# Editing a nanobody against an XRE family transcriptional regulator

The target was an XRE family transcriptional regulator from Micrococcales.

Target sequence: MATTVRHDQRPGLRAHEDSIRLPFSELVSQLRDILGVRVVAYIGGVKSARSVSTWAEGASKPSEADQQRLRDAFYAAALLRESYDATTVQSWFRGMNPALNDEAPAQVLREGDQMKAARDVITAAKSFAHIG

Starting nanobody, numbered sequentially along the chain: QVQLVESGGGLVQAGGSLRLSCTASGYTGIFHAMAWYRQAPGKERELVAAISSGGATNYADSVKGRFTISRDNTKNTVSLQMDSLKPEDTAVYYCNAQKEEEDGFFLKHFWGQGTQVTVSS

Computed backbone of the complex, before any changes:
């Protein structure tokens, strides 16, 4: 049995690595634990908790574009979770944000140009978390 | 029209205490969350503490163990007890309240005008 030694990491580094490397189903499961099923469904472009459950179970996948939106959401959510409880992170995703032209982060990720939306939301999250 | 009014700021020596209070008017429901933010000269506004409608709290690392947030949902009041104050806590402190929109999903933020806290050495 091998035990992996965990290293101290720069703030946000683990969140970034996990956003890239986690299997999609596990990413969705962890994201749902932070943001709740409603926010995950919104970003993923579905109305039903069932769709989110089937993603988390590995029984289905959304489009590649929606998978990437959820990975970007995970990066932002996980780095915020280093400093804030899940309820605060969930409220941040749902709330109008002056740094995002008064749009909610979830709305920006759902509706925005994908690369710009990801960059803007992740930058706003780093500022909110005071990474450094 | 929702309005937030802060009180309790002032000048205090390092090691002292202050209690900030903020009362919301113009809304009879329960806010989704209430919070305190602060902004020091030349710095960006930062979250100090937040409290959900159910009482769950979150604090900035720099204030944990020294500050306590509480709320009274019947009066729509949020308070921040600040103990063991340091010069680094000098800032304008802003009250924030988050109201759930009609769709039950998006949140609207309301802000007070701010109250100055100055901690002298």
């Amino acid at each position: 049995m091998a035990t992996t030694v965990r290293h101290d990491q720069r703030p946000g580094l683990r969140a970034h690595e996990d956003s890239i490397r986690l299997p999609f189903s596990e990413l969705v499961s962890q994201l749902r634990d932070i943001l709740g099923v409603r926010v995950v469904a919104y970003i993923g472009g579905v109305k039903s908790a069932r769709s989110v459950s089937t993603w988390a179970e590995g029984a289905s996948k959304p489009s590649e574009a929606d998978q990437q939106r959820l990975r970007d959401a995970f990066y932002a959510a996980a780095l915020l979770r280093e400093s804030y409880d899940a309820t605060t992170v969930q409220s941040w995703f749902r709330g109008m944000n002056p740094a995002l032209n008064d749009e909610a982060p979830a709305q920006v990720l759902r509706e925005g140009d994908q690369m710009k939306a990801a960059r803007d939301v992740i930058t706003a999250a780093k500022s909110f978390a005071h990474i450094g | 029209q929702v309005q937030l009014v802060e009180s309790g700021g002032g000048l205090v020596q390092a090691g002292g205490s202050l209690r900030l209070s903020c009362t919301a008017s113009g809304y009879t429901g329960i806010f989704h969350a209430m919070a305190w933010y602060r902004q020091a000269p030349g710095k960006e506004r930062e979250l100090v503490a937040a409290i959900s409608s159910g009482g769950a709290t979150n604090y900035a690392d720099s204030v944990k163990g020294r500050f306590t947030i509480s709320r009274d949902n019947t009066k729509n009041t949020v308070s921040l007890q600040m103990d063991s104050l340091k010069p680094e806590d000098t800032a304008v402190y802003y009250c924030n309240a988050q109201k759930e929109e009609e769709d039950g999903f998006f949140l609207k933020h309301f802000w007070g005008q701010g109250t100055q806290v100055t901690v002298s050495s």

All structures and effects on binding described here came from computation, not experiment.

1. The first design combined His32Tyr in CDR1, Ala50His in CDR2, and Gly104Trp and His109Thr in CDR3. His32 had hydrogen-bonded to target Ser91, Ala50 had grazed target Thr88, the Gly104 backbone had hydrogen-bonded to target Arg38 and Arg94, and His109 had rested against target Gly95. According to the prediction, the variant bound better than the starting nanobody, and it became the template. His50 reached target Thr87 and Thr88 and hydrogen-bonded to Thr88 and Ser91, a plausible match of imidazole to hydroxyl groups. Tyr32 lay against target Ser91, while Trp104 and Thr109 made little contact. No single edit could be credited.

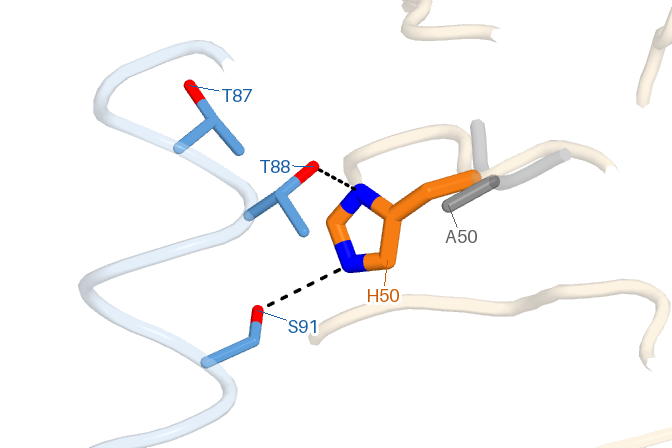
Ala50His beside target Thr87, Thr88 and Ser91, with the old side chain gray, the new one orange and target residues blue. In every panel, a dashed line is a polar contact in that particular model; the text counts only contacts that most of the models share.

2. Thr57Glu changed a CDR2 residue that only brushed target Asp85. Leu107Asp changed a CDR3 residue that lay against target Arg94 and Gly95 and formed backbone hydrogen bonds with Arg94 and Met96. The pair made for a better predicted binder and was carried forward. Asp107 kept the backbone bonds and added a salt bridge to target Arg94, while Glu57 remained peripheral and binder Phe105 lost several contacts. Either edit might have supplied the gain.

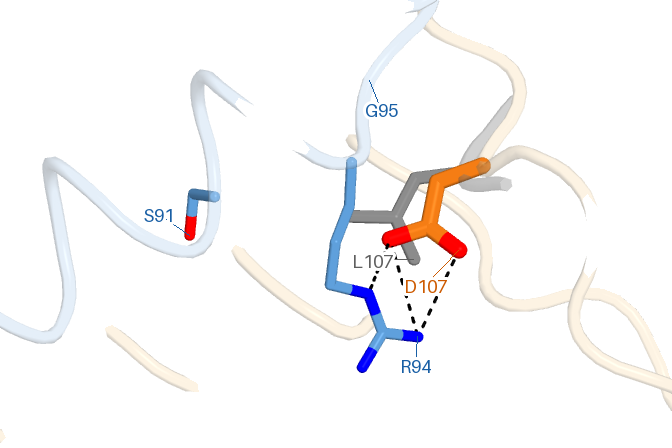
Leu107Asp with target Ser91, Arg94 and Gly95.

3. Glu57Thr reversed one of those edits, at a residue that scarcely met target Asp85. With threonine restored, the modelled binder held the target far less firmly, so Glu57 stayed. Thr57 made the same marginal contact, and binder Trp104 lost touch with target Arg94. Glutamate evidently mattered here, although its direct contacts did not explain why.

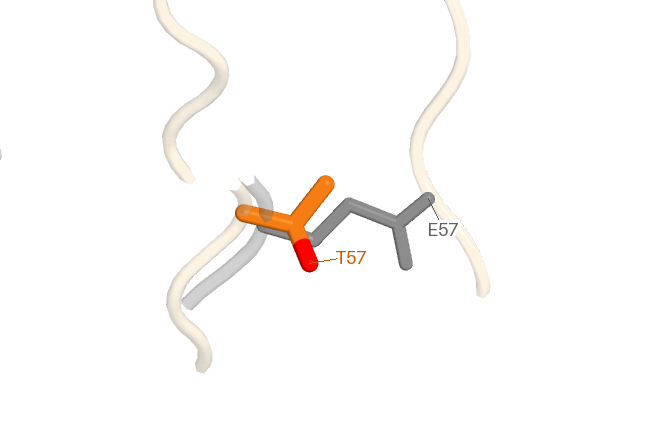
Glu57Thr, with no target residue near enough to be drawn.

4. Ala56Ser, Glu100Asp, Trp104Phe and Lys108Phe were made together. In the template, Ala56 grazed target Thr87, Glu100 formed salt bridges with target Arg38 and Arg94, Trp104 covered those arginines along with Val39 and Tyr42, and Lys108 touched target Met96. As a group, the edits appeared in the model to disfavor binding strongly and were discarded. No reliable complex emerged. The shorter Asp100 may have fallen short of the arginines, but it was not tested alone.

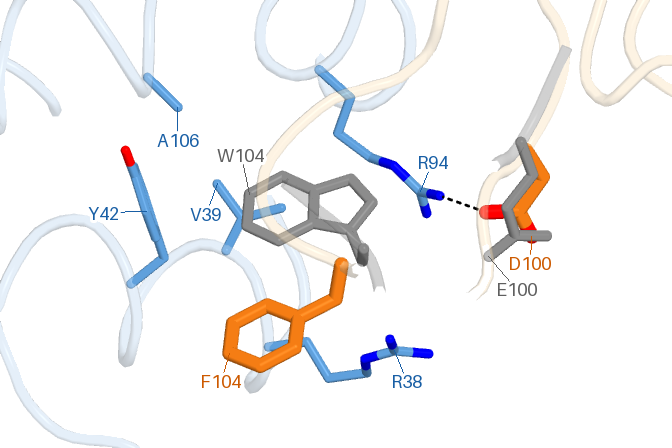
Trp104Phe and Glu100Asp with target Arg38, Val39, Tyr42 and Arg94.

5. The next design carried Asn58Phe, Glu100Ile, Phe106Val and Asp107Lys. Asn58 had contacted target Tyr84 and hydrogen-bonded to Thr88 and the Asp85 backbone. Phe106 had rested on target Ala104 and Gln107, and both acidic residues had paired with target Arg94. Our calculations indicated that the set strongly disfavored complex formation, and the template was retained. The binder could not be placed with confidence. Removing two negative charges and adding a positive one near an arginine was one possible cause.

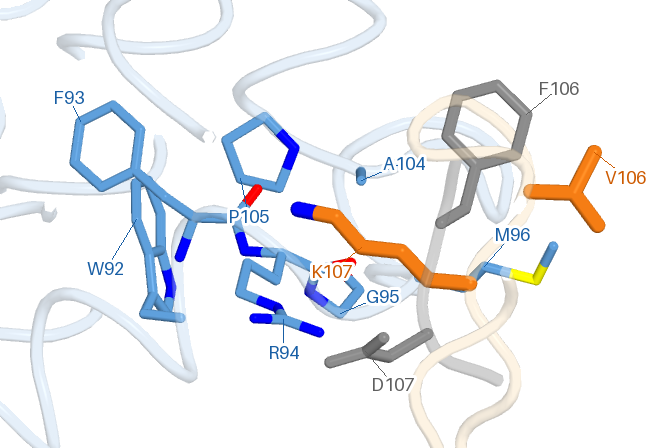
Asp107Lys and Phe106Val laid onto the template's pose, near target Arg94, Gly95, Met96 and Ala104.

6. Ala56Met enlarged the residue at the edge of target Thr87, and Thr109Ile replaced one that now touched target Gly95 and hydrogen-bonded to the Met96 backbone. The variant was predicted to bind far worse than the template and was dropped. Its position on the target was unresolved. Isoleucine lacks a hydroxyl for hydrogen bonding, and methionine may have been too bulky, but the two effects could not be separated.

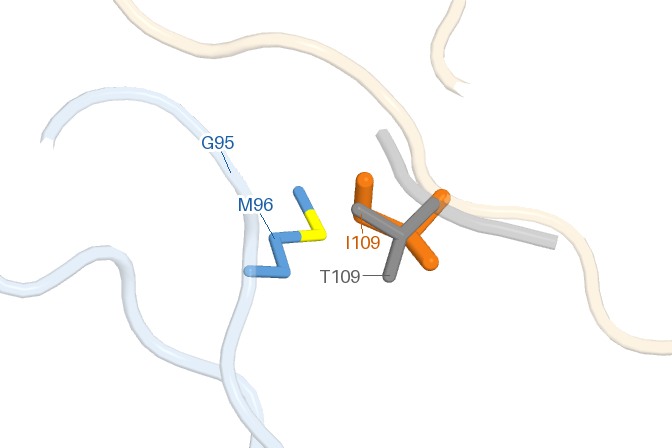
Thr109Ile with target Gly95 and Met96.

7. Trp104Phe was tried alone, shrinking the ring that lay across target Arg38, Val39, Tyr42 and Arg94. It made for an essentially unchanged binder in the prediction, and the template kept tryptophan. Phe104 settled against target Met96 instead. The position seemed to accept either aromatic ring, and this edit by itself did not account for the loss in design 4.

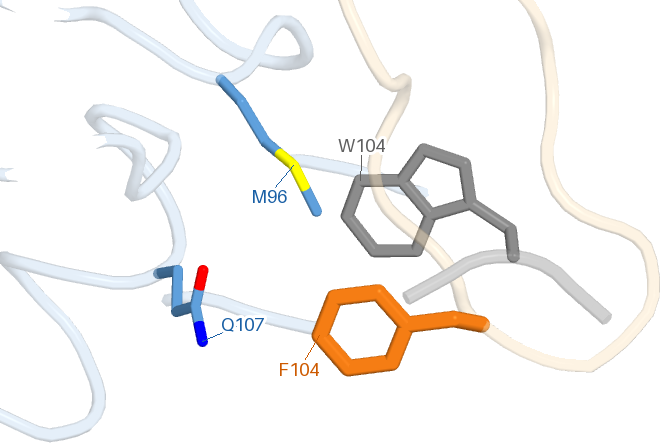
Trp104Phe near target Met96 and Gln107, with the old binder laid onto the new pose.

8. Asn58His altered the CDR2 residue that contacted target Tyr84 and hydrogen-bonded to Asp85 and Thr88. With histidine, the binder was computed to hold the target much less firmly, and the edit was rejected. The model found no dependable binding arrangement. The polar ring may have failed to reproduce asparagine's hydrogen bonds while offering too little nonpolar contact in return.

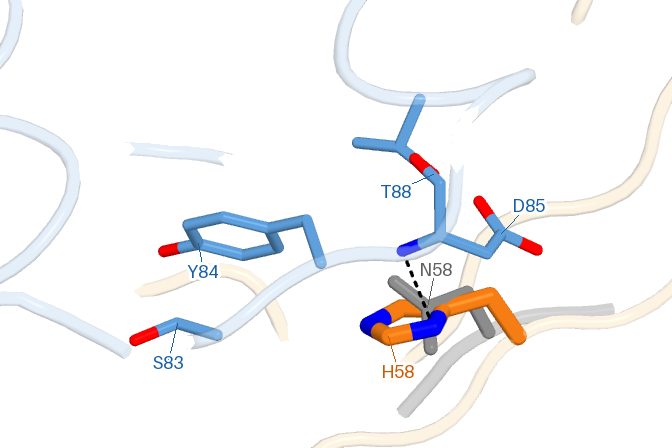
Asn58His with target Ser83, Tyr84, Asp85 and Thr88.

9. His50Leu, Asn58Leu, Phe106Tyr and Thr109Asn came next. His50 and Asn58 had both hydrogen-bonded to target Thr88, and His50 also to Ser91. Phe106 had touched target Ala104 and Gln107, and Thr109 had bonded to the target's Met96 backbone. Taken together, the edits appeared to disfavor predicted binding heavily, and none was kept. With no trustworthy complex to inspect, one could only suspect that the two leucines left the target's hydroxyl groups without partners.

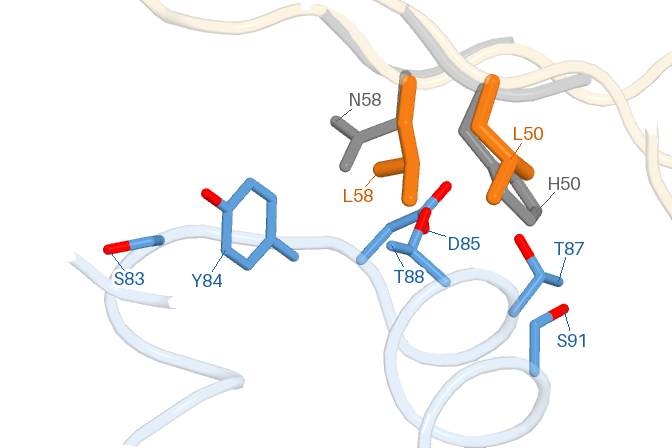
Asn58Leu and His50Leu laid onto the template's pose, near target Tyr84, Asp85, Thr88 and Ser91.

10. Tyr32Asp, His50Ala, Trp104Gly and Phe106Pro replaced four aromatic side chains. Tyr32 had lain against target Ser91 and Arg94, His50 against Thr88 and Ser91, Trp104 over the patch around Arg38, and Phe106 against Ala104 and Gln107. The calculations indicated that complex formation was strongly disfavored, so the template stood. No convincing placement was found. Much contact surface had been removed, and proline may also have distorted CDR3.

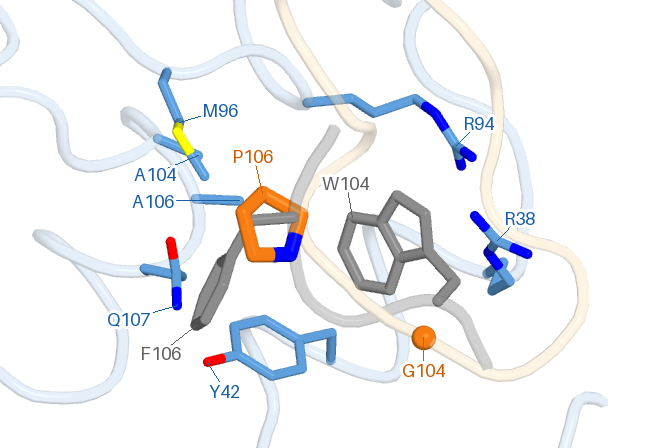
Phe106Pro and Trp104Gly with target Arg38, Tyr42, Arg94, Ala104 and Gln107.

11. Tyr32Phe, Gln98Arg, Trp104Gly and Thr109His were combined. Tyr32 and Trp104 had both touched target Arg94, while Gln98 in CDR3 and Thr109 had hydrogen-bonded to the target backbone at Ser91 and Met96, respectively. According to the prediction, this variant bound far worse than the template, and it was set aside. Its binding mode was uncertain. Arg98 might have been repelled by target Arg94, though the other edits could equally have been responsible.

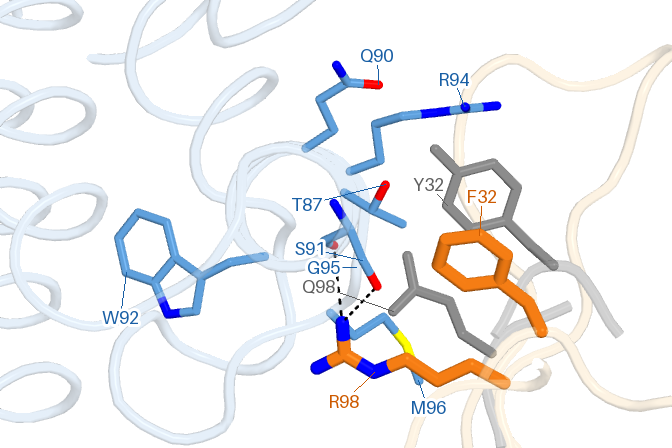
Gln98Arg and Tyr32Phe with target Gln90, Ser91, Arg94 and Gly95.

12. Tyr32Gln, Gln98Val, Trp104Val and Lys108Met changed the two residues beside target Ser91, the ring over target Arg38 and Tyr42, and the lysine against target Met96. They made for a much worse predicted binder and were not retained. The model gave no credible complex. Losing two rings and the hydrogen-bonding amide of Gln98 offered a possible explanation, without singling out any edit.

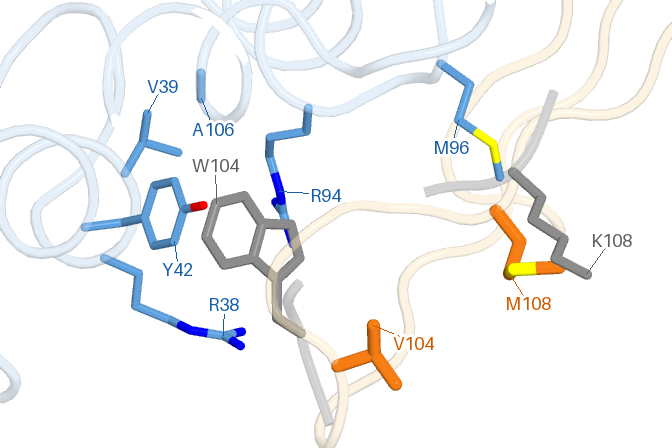
Trp104Val and Lys108Met with target Arg38, Tyr42, Arg94 and Met96.

13. Asn58Phe, previously part of design 5, was made alone, replacing the amide that hydrogen-bonded to target Asp85 and Thr88. With phenylalanine, the modelled binder held the target more firmly, and this design became the template. The ring spread across target Ser83, Tyr84 and Asp85. Those two hydrogen bonds disappeared, as did one between binder Glu44 and target Ser127, so nonpolar contact around target Tyr84 apparently outweighed them. The other edits in design 5 had masked a useful change.

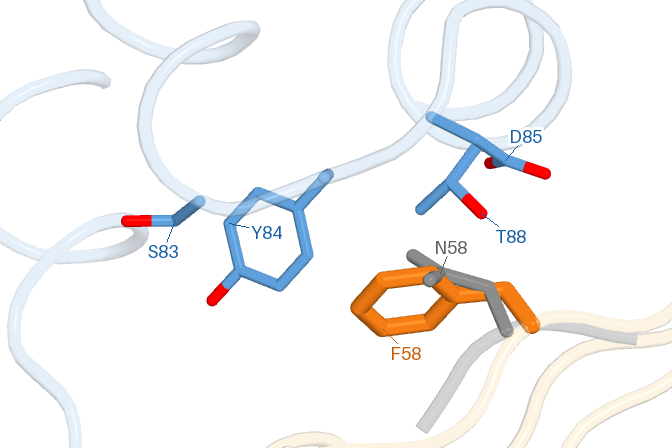
Asn58Phe with target Ser83, Tyr84, Asp85 and Thr88.

14. Phe58Tyr added a hydroxyl to the ring lying against target Ser83, Tyr84 and Asp85. Taken on its own, the edit appeared to disfavor computed binding strongly, and Phe58 remained. Tyr58 still touched target Tyr84 and Asp85 and even hydrogen-bonded to the Ser83 backbone. These contacts did not explain so large a loss, although, as with histidine, a polar group on the ring may have been costly to bury.

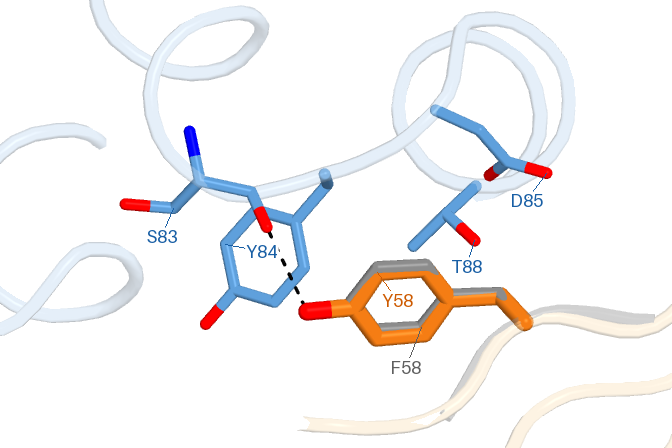
Phe58Tyr with target Ser83, Tyr84, Asp85 and Thr88.

15. Ala33Ile enlarged a CDR1 residue that had only fleeting contact with target Ser91. Our calculations indicated that it greatly disfavored complex formation, so alanine was kept. The binder no longer adopted a well-defined position. The branched side chain may have crowded the target helix or neighboring binder residues.

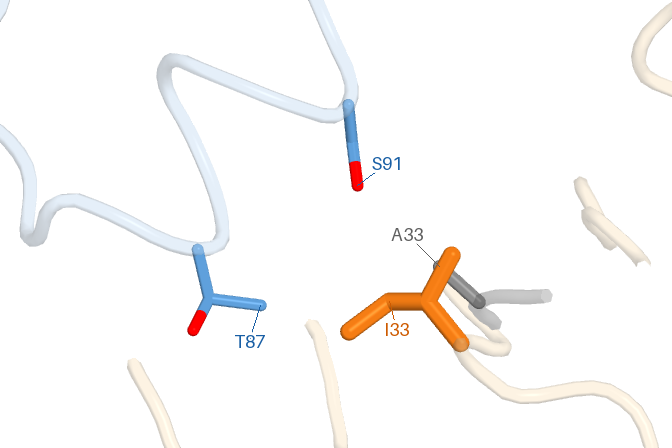
Ala33Ile with target Thr87 and Ser91.

16. Asp107Glu lengthened the side chain that formed a salt bridge with target Arg94, at a residue whose backbone bonded to Arg94 and Met96. The variant was predicted to bind far worse than the template and was discarded. No reliable complex was obtained despite the conserved charge, suggesting that the longer side chain fitted poorly.

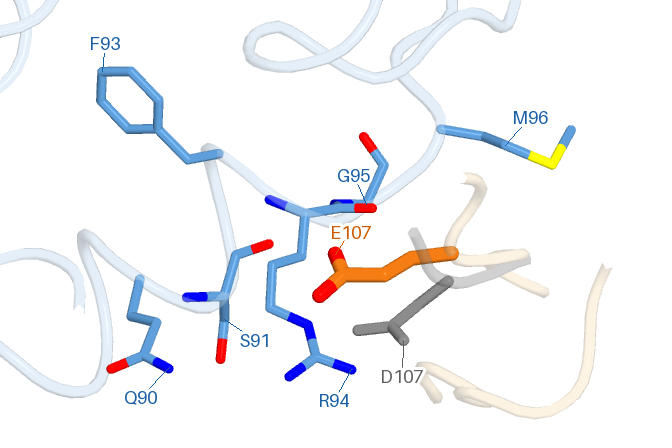
Asp107Glu laid onto the template's pose, near target Ser91, Arg94, Gly95 and Met96.

17. Asp107Leu restored the original residue in place of the aspartate paired with target Arg94. It made for a better predicted binder and became the template. Leu107 kept the backbone hydrogen bonds and lay against target Arg94 and Gly95, while binder Trp104 gained contact with target Met96 and binder Phe106 with target Arg94. Leucine and aspartate branch at the same carbon, unlike glutamate, so shape probably mattered more than charge. The result also pointed to Glu57 as the likelier source of the gain in design 2.

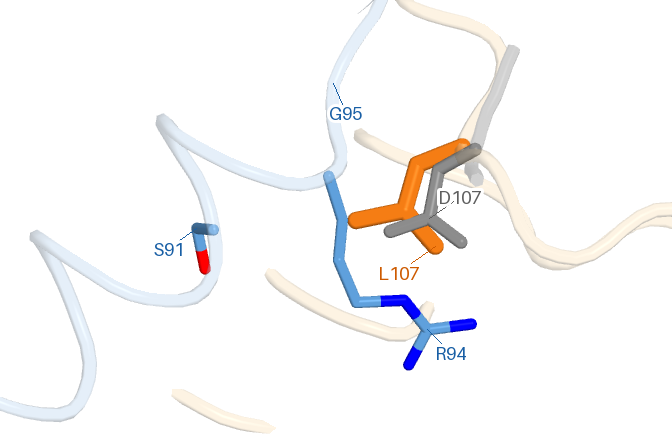
Asp107Leu with target Ser91, Arg94 and Gly95.

18. Phe105Leu replaced a CDR3 ring that contacted target Arg38, Val39, Tyr42 and Arg94. With leucine, the binder was predicted to hold the target about as firmly, and the template was left unchanged. Leu105 kept the first three contacts and the backbone hydrogen bond to target Arg94. A sizeable hydrophobic side chain seemed sufficient here, aromatic or not.

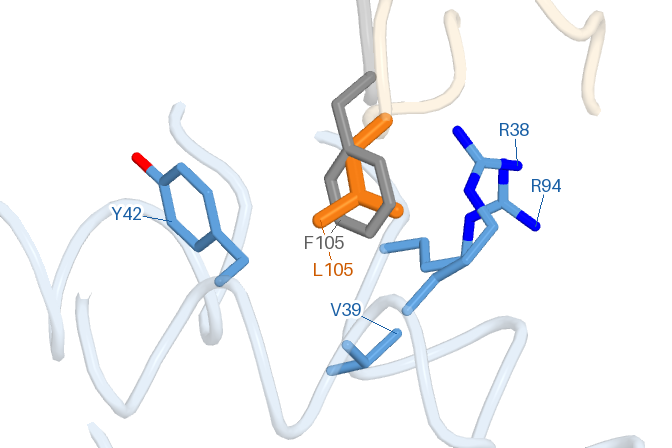
Phe105Leu with target Arg38, Val39, Tyr42 and Arg94.

Design 17 was the best overall, with a confidently modelled interface and far better predicted binding than the starting nanobody. It carried His32Tyr, Ala50His, Thr57Glu, Asn58Phe, Gly104Trp and His109Thr.

Final sequence: QVQLVESGGGLVQAGGSLRLSCTASGYTGIFYAMAWYRQAPGKERELVAHISSGGAEFYADSVKGRFTISRDNTKNTVSLQMDSLKPEDTAVYYCNAQKEEEDWFFLKTFWGQGTQVTVSS

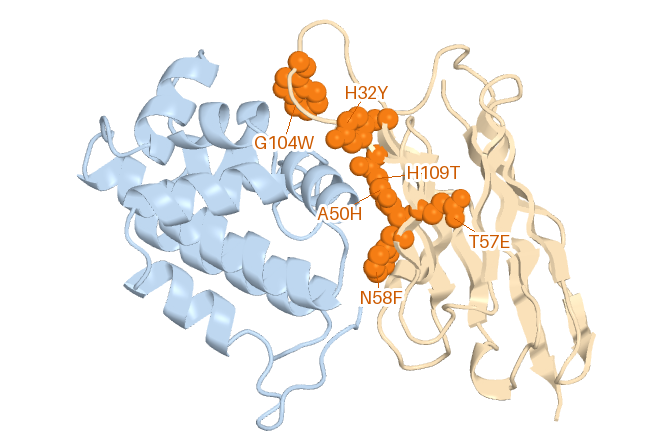
The final complex, with the target pale blue, the binder pale orange and side chains that differ from the start as orange spheres.

The predictions favored a CDR3 that paired its backbone with target Arg94 and Met96 and surrounded them with hydrophobic side chains. Binder position 107 did best with leucine, 104 accepted tryptophan or phenylalanine, and 105 accepted phenylalanine or leucine against target Arg38, Val39 and Tyr42. Phe106 covered the surface around target Ala104 and Gln107, and Glu100 supplied a salt bridge to target Arg94, though neither was tested alone.

Along the target helix bearing Thr88 and Ser91, the favored design offered hydrogen bonds from His50 and Gln98 and contact from Tyr32, while Thr109 bonded to the target's Met96 backbone; these too were changed only in groups. Around target Tyr84 and Phe128, the predictions favored nonpolar contact, from Phe58 and the unedited framework residues Tyr37 and Leu47. They also preferred glutamate to threonine at binder position 57, for reasons the contacts did not reveal. The changes they most clearly argued against were histidine or tyrosine at 58, isoleucine in place of the small Ala33, and glutamate at 107.